Redesigning a minibinder for a Phenylobacterium abasic site processing protein

We began with a 64-residue minibinder whose fourth strand paired with a strand of its target, the abasic site processing protein from Phenylobacterium. Its helix and neighboring strands covered the surface around that pairing. Nothing was tested at the bench: the structures and all effects on binding were computed.

The target sequence: MCNEYRFSQARDAISAQWAQLQIPVVWLDAAANRPPGEPIKPTDRATILRPADPASPRAGLAGLDLRWWMVPYFHKGSVKDWRSMCTNARFETVDTAPTFRGPYKARRCIVPLTSFIEYSKPPGWKKGQPKTRHEISWAGGDIRYFAGLWDRATPADMPEGLESFTSSPAPAAPMSSPSTTARRPC

The starting binder: MSDILDVRETRVGDDFTITVKEVAPDGWVRIELTNPSVSIMIEFRGRSAADRDAFVDAVIRILS

Predicted complex (target, then binder):
């Protein structure tokens, strides 16, 4: 299950990376006081980048922390009442599902990470048994980006608004993964 | 193990190149933004060629 990842670098590493392409990153909030490399799990706040102004070419990127586990704009109950798993958009329905179709069309983002976690079923696995945990990273601890979607809701318990995101499934790594799993994207 | 089906390149001034690679058969796309100093890689899964082209064009428009 693709419900855990890490970002083991500071925001300055993101900004420095994009600055080498002459693309500014404007940070819209203060960085969370989180130890580098702490696991990011569903409902955690985590960094995303989105267009600073989608209508203005070369305006660069805006960076901020959003809640991971997307709560769509149409959800009016409390945050806890939103129970559909939205940590990763399903590839098959992303353009038609009510939760994702608006964000898929108009509210895309990218999600920086240095590693992500996959689980595999060992041989003879039965429901209720533990799965094998794998951490997939890139050489040198490089930053990679996954495509994501975001939305803004006004849940009953958060009238000031809640911005939240989902990410695409992890890529398959058929030849170089330290994991030997045959796995489904989340 | 030849996974690359389609490659597109676009230069953004003298600053960097956008390279788009499709990894068959899974529909995974990697967008690489590169110059001599840095390589930034964005990965996503596209539903169709039109969807992939639309996302790539949006990235190019915002960045160029």
């Amino acid at each position: 299950m693709c419900n855990e990842y890490r970002f083991s670098q500071a925001r300055d590493a993101i900004s420095a990376q994009w600055a080498q392409l002459q693309i500014p990153v404007v940070w819209l909030d203060a960085a969370a006081n989180r130890p580098p490399g702490e696991p990011i799990k569903p409902t955690d706040r985590a960094t995303i980048l989105r267009p600073a102004d989608p209508a203005s070419p070369r305006a660069g990127l805006a960076g901020l922390d959003l809640r991971w586990w997307m709560v769509p704009y149409f959800h009016k109950g409390s945050v806890k009442d939103w129970r559909s798993m939205c940590t990763n958009a399903r590839f098959e329905t992303v353009d038609t599902a009510p939760t994702f179709r608006g964000p898929y069309k108009a509210r895309r983002c990218i999600v920086p990470l240095t590693s992500f976690i996959e689980y595999s079923k060992p041989p003879g696995w039965k429901k209720g048994q533990p799965k094998t945990r794998h951490e997939i990273s890139w050489a040198g601890g490089d930053i990679r980006y996954f495509a994501g979607l975001w939305d803004r809701a006004t849940p009953a318990d958060m009238p000031e608004g809640l911005e939240s995101f989902t990410s695409s499934p992890a890529p398959a790594a058929p030849m170089s993964s330290p994991s030997t799993t045959a796995r489904r994207p989340c | 193990m030849s996974d690359i089906l389609d490659v597109r390149e676009t230069r953004v001034g003298d600053d960097f190149t956008i390279t788009v690679k499709e990894v068959a058969p899974d529909g995974w796309v990697r967008i690489e933004l590169t110059n001599p100093s840095v390589s930034i890689m964005i990965e996503f899964r596209g539903r169709s060629a039109a969807d992939r082209d639309a996302f790539v064009d949006a990235v190019i428009r915002i960045l160029s």

Binder M41 and E43 made backbone hydrogen bonds with the target strand at Y145 and A147. On one side, binder F16, L33 and I40 gathered around target L21. On the other, binder R45, R47 and D51 faced the region around target F91, D95 and Y104. Each round started from the best design so far.

Round one tried M1->K, at a terminal residue with no steady target contact. Relative to the starting design, the substitution was predicted to be neutral for binding. The lysine only grazed target S176 and R183, probably too lightly to matter, and was not kept.

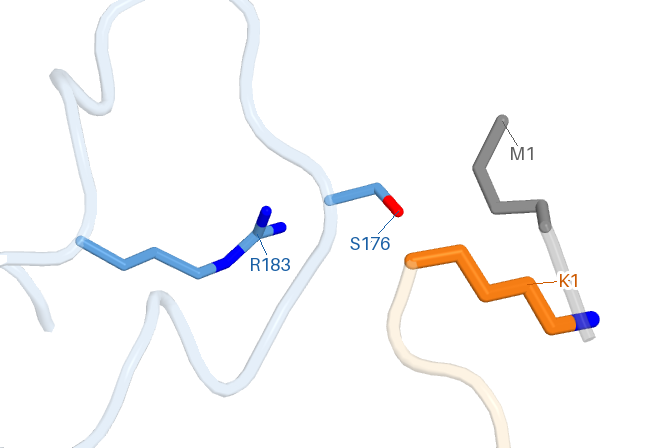
M1->K near target S176 and R183, with the old binder laid onto the new pose, the old side chain gray, the new one orange and target residues blue. Here and below, any dashes link polar atoms that lie close in one sampled model; the text follows the consensus of the predictions, so the two can differ.

Round two tried R45->Y/R61->M. Binder R45 rested on target F91, while R61, in the helix, brushed target P57. In the model, this variant performed on par with the starting design. Both replacements touched the same partners as before, suggesting that neither positive charge was essential. The starting design stayed.

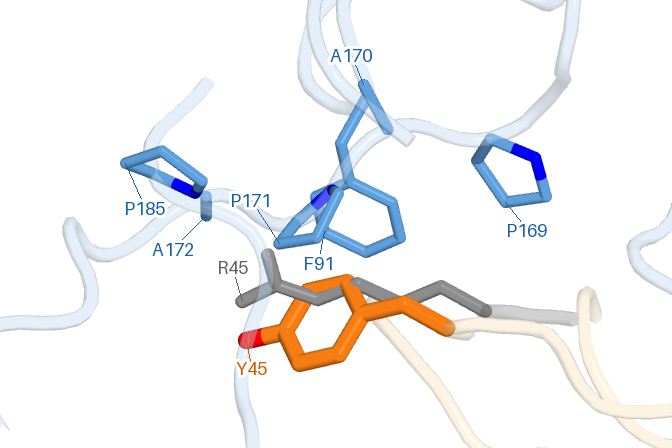
R45->Y with target F91 and the loop from P169 to A172.

Round three tried I40->S/I62->E. Binder I40 sat among target Q17, W18, L21 and Y145, and I62 lay against target P51. With both substitutions in the sequence, predicted affinity was far lower, and they were dropped. No reliable pose emerged. Putting polar groups at two hydrophobic contacts was a plausible cause, though their effects could not be separated.

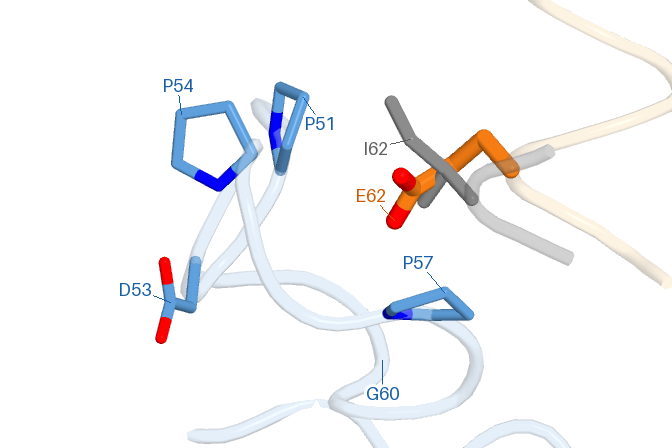
I62->E near target P51, D53 and P57, with the variant laid onto the earlier design's pose.

Round four tried I40->F/E43->D, changing the same isoleucine and a glutamate that packed against target F146 and formed a salt bridge with R144. The pair was predicted to be strongly detrimental relative to the starting design, and was discarded. Again the binder could not be placed with confidence. The ring may have been too bulky, or aspartate, a poor strand former, may have weakened the pairing.

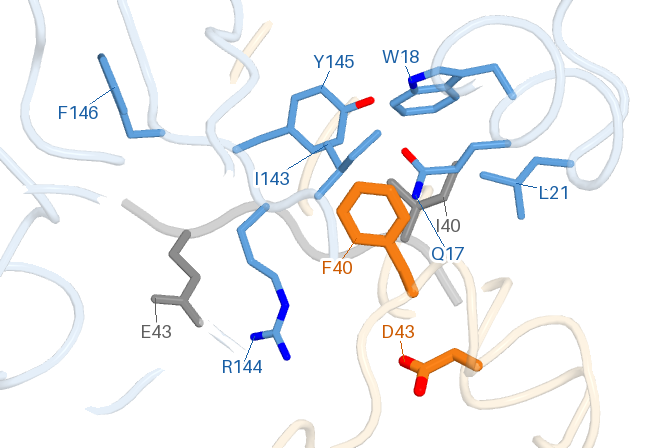
I40->F/E43->D among target W18, L21, R144, Y145 and F146.

Round five tried V23->R/A54->G, in the binder's second strand and helix, where neither residue steadily touched the target. The variant performed far better than the starting design in the model and became the best design so far. The arginine had no steady partner in this pose, and the glycine only skimmed target Y104 and R108. Elsewhere, binder F44 reached target F91, binder R45 and D51 gained backbone hydrogen bonds to target S168 and Y104, and the E43 salt bridge was lost. Removing a methyl group might have let the helix settle differently, but neither substitution could be credited alone.

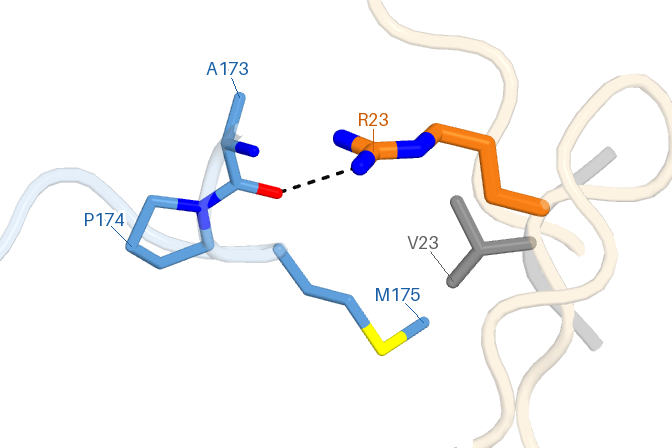
V23->R with target A173, P174 and M175.

Round six tried F44->Y, where the binder's phenylalanine lay against target F91 and A147. Once tyrosine was present, computed affinity fell below that of the best design so far, so phenylalanine stayed. The new ring kept A147 but traded F91 for S168, and binder F55 lost target R108. The added hydroxyl probably fitted this largely nonpolar spot poorly.

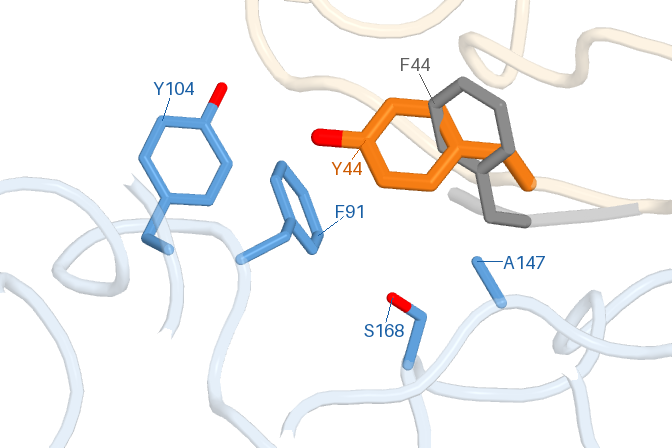
F44->Y among target F91, Y104, A147 and S168.

Round seven tried I42->A/R45->Q. Binder I42 packed against target I110 and Y145, and R45 had its backbone hydrogen bond to target S168. The pair was predicted to be very detrimental compared with the best design so far, and was dropped. Alanine hardly reached Y145, glutamine leaned on target F91, and binder F44 lost that same partner. Since position 45 had tolerated change earlier, the gap left at 42 seemed the likelier cause.

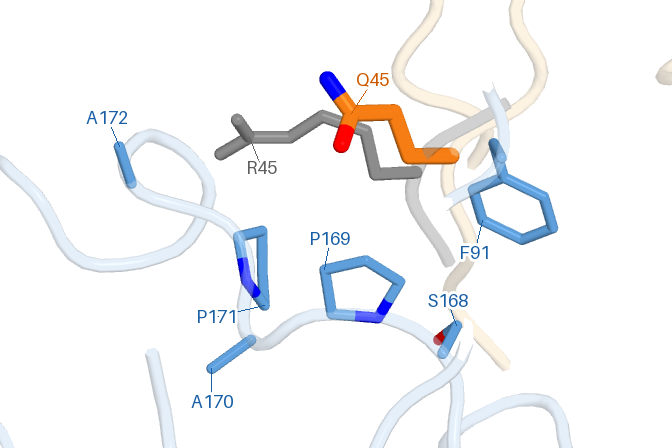
R45->Q with target F91, S168 and P169.

Round eight tried F44->M/R45->A, replacing the ring against target F91 and A147 and the residue bonded to target S168. The modelled variant performed about as well as the best design so far, which stayed in place. Methionine kept both contacts, while alanine kept the backbone bond and touched target P169. A flexible nonpolar chain could apparently stand in for the ring, at least alongside alanine.

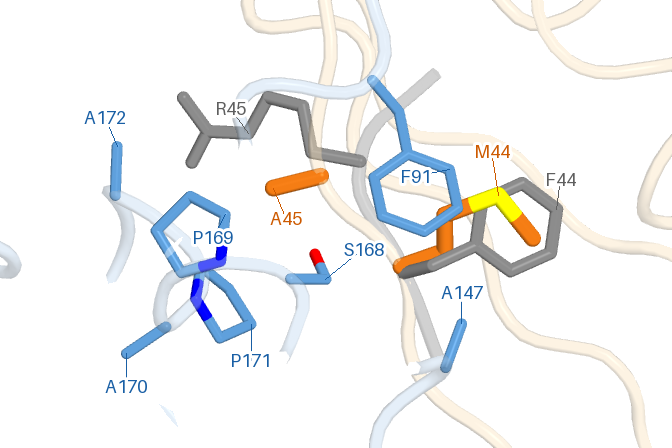
F44->M/R45->A with target F91, A147, S168 and P169.

Round nine tried W28->E, where a tryptophan on the binder's third strand rested on target P171. With glutamate there, expected affinity was lower, and tryptophan was retained. Glutamate touched target P171 and A172 and hydrogen-bonded to the A172 backbone, but binder R45 lost its bond to S168. The new bond may not have repaid the cost of drawing a charge out of water against a proline-rich loop.

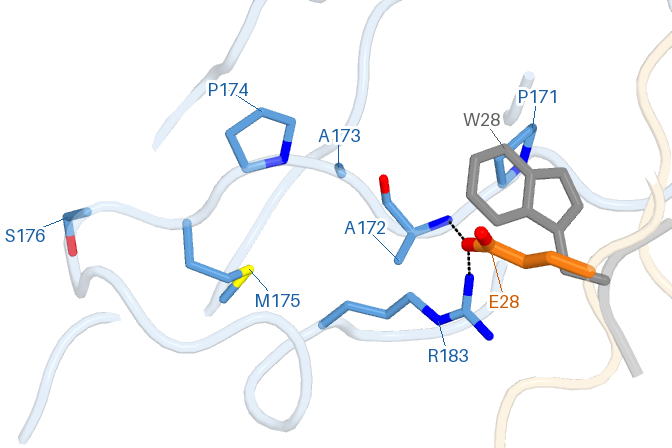
W28->E beside the target loop from P171 to S176.

Round ten tried D51->I. This helix aspartate had a backbone hydrogen bond to target Y104 and sat near target D95, also negatively charged. The substitution was predicted to be beneficial, and the variant became the best design so far. Isoleucine kept the bond and packed against Y104 and the target loop from F91 to D95. It probably helped both by removing repulsion and by adding nonpolar surface.

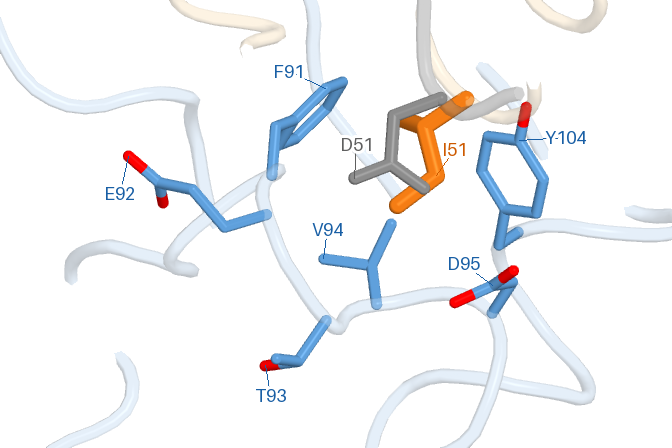
D51->I with target Y104 and the loop from F91 to D95.

Round eleven tried N35->V, at a binder asparagine hydrogen-bonded to the backbone of target Q20. In the model, the variant performed worse than the best design so far and was set aside. Valine touched target L21 but lacked the hydrogen bond, and binder V38 lost its own contact with L21. Asparagine seemed to suit the local geometry better.

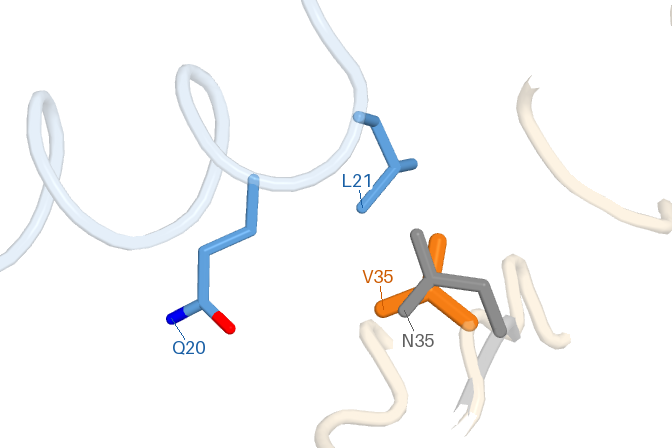
N35->V beside target Q20 and L21.

Round twelve tried I42->M/F44->W. The isoleucine had touched target I110 and Y145, and the phenylalanine F91 and A147. With this pair in place, predicted affinity was much lower, and neither was kept. Both side chains retained their partners, yet backbone hydrogen bonds from binder E43 to target A147 and from binder R45 to target S168 disappeared. The longer or bulkier side chains may have pried the strand away.

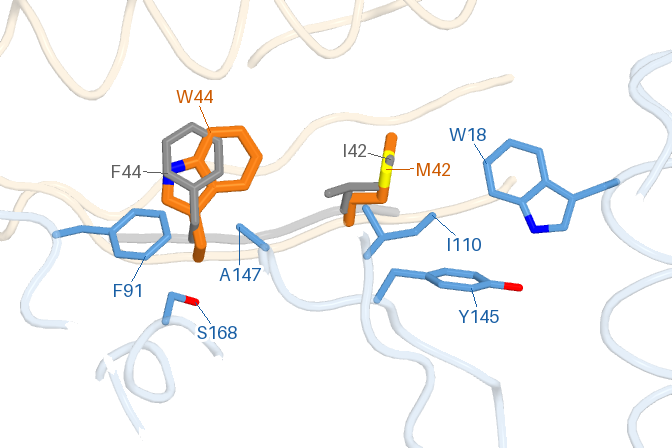
I42->M/F44->W among target F91, I110, Y145 and A147.

Round thirteen tried N35->R, returning to the asparagine bonded to target Q20. It was predicted to be detrimental relative to the best design so far, so asparagine stayed. Arginine preserved that bond and touched target L21, but binder D15 and F16 lost their packing against target Q22 and I23. The bond alone therefore seemed insufficient, since valine and arginine had both met L21 while neighboring contacts slipped.

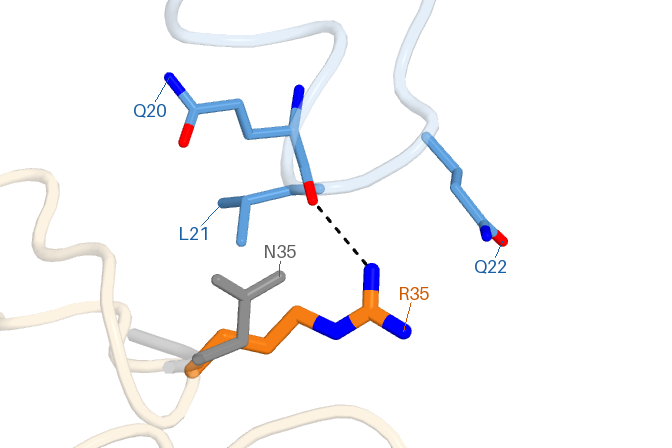
N35->R beside target Q20, L21 and Q22.

Round fourteen tried M41->Y/A58->W. Binder M41 lay against target R144 and paired with the Y145 backbone, while binder A58 touched target R108. The variant performed better in the model and became the best design so far. Tyrosine kept the methionine's contacts, and tryptophan spread over target P51, R108 and C109. Nearby, binder L63 gained target W18, while R61 and I62 lost target P54. Aromatic rings often pack well against arginine, so either substitution, or both, could have helped.

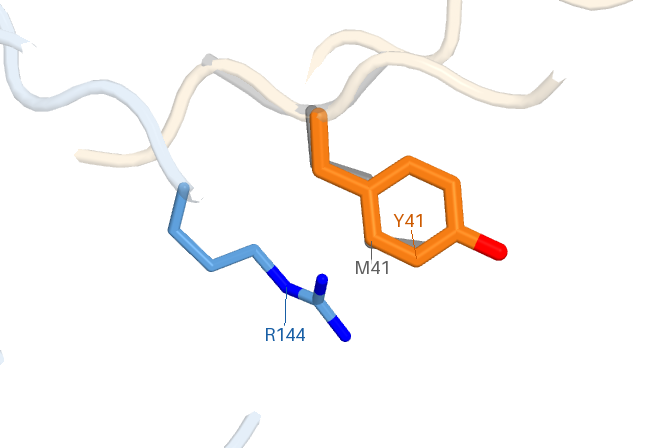
M41->Y beside target R144.

Round fifteen tried W28->V/E43->Y. Binder W28 touched target P171 and M175, and E43 paired with the target strand while resting on F146. With these substitutions, computed affinity was essentially unchanged, and they were not carried forward. Valine kept both loop contacts, and tyrosine kept the backbone bonds while adding packing against target R144. This suggested that a smaller nonpolar residue could serve at 28, and that backbone pairing mattered more than charge at 43.

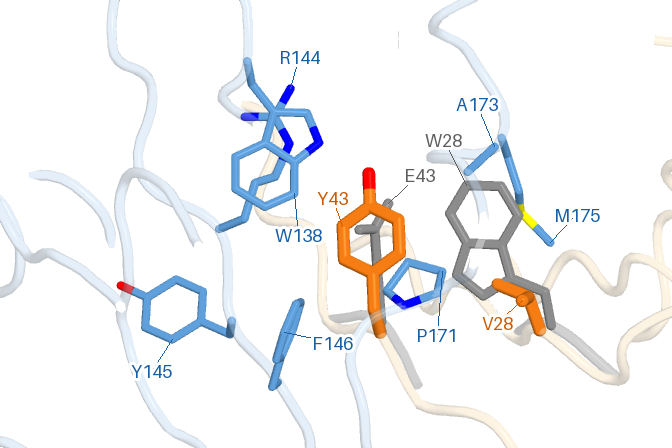
W28->V/E43->Y with target R144, F146, P171 and M175.

Round sixteen tried S37->K, at a binder loop serine that just brushed target Q20. It was predicted to be neutral relative to the best design so far and was not adopted. Lysine packed against Q20, but this peripheral contact apparently added little.

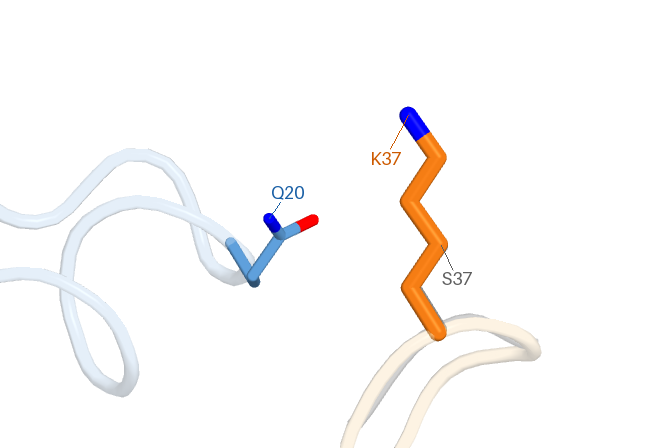
S37->K beside target Q20.

Round seventeen tried S2->N, near the binder's amino terminus, where serine had no lasting target contact. The modelled variant performed on par with the best design so far, which was retained. Asparagine found no steady partner either, which probably explained the result.

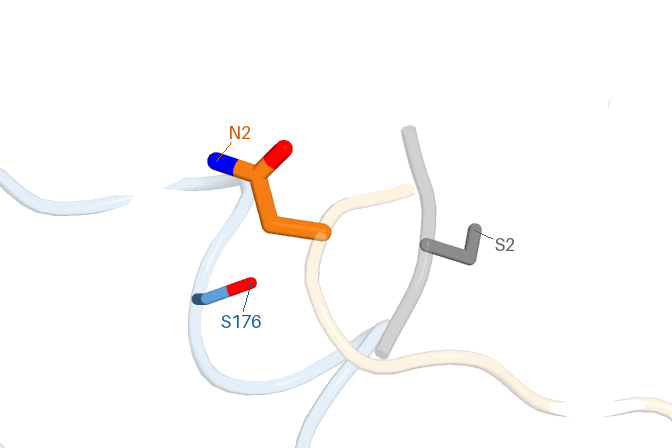
S2->N with target S176.

The overall best design therefore came from round fourteen and carried V23->R/M41->Y/D51->I/A54->G/A58->W. It was predicted to bind far better than the starting design, with a confidently modelled interface. In this complex, binder R23 did reach the target, hydrogen-bonding to the backbone of A173 and P174 and resting on M175.

Its sequence: MSDILDVRETRVGDDFTITVKERAPDGWVRIELTNPSVSIYIEFRGRSAAIRDGFVDWVIRILS

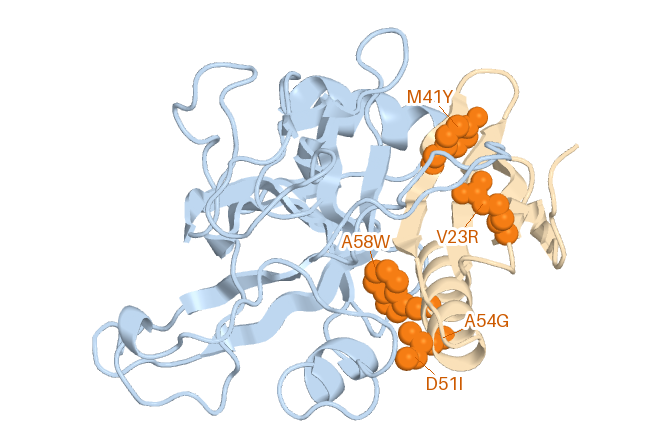
The whole final complex, with the target pale blue, the binder pale orange and side chains that differ from the start as orange spheres.

The predictions favored a binder that paired its backbone at positions 41 and 43 with target Y145 and A147, supported by well-sized hydrophobic side chains. These were isoleucine at 40 against target W18 and L21, isoleucine at 42 against target I110, and phenylalanine, or perhaps methionine, at 44 against target F91. Around that core they favored isoleucine at binder position 51, asparagine at 35 and a nonpolar residue at 28. Arginine 23 with glycine 54, and tyrosine 41 with tryptophan 58, were supported only as pairs. Binder positions 1, 2, 37, 45 and 61 appeared tolerant.

The predictions argued against a negative charge facing target D95, glutamate at binder position 28, tyrosine at 44, and valine or arginine at 35. Every one of the largest predicted losses involved replacing binder I40 or I42, although always with a second substitution, so those two isoleucines looked the most important to preserve.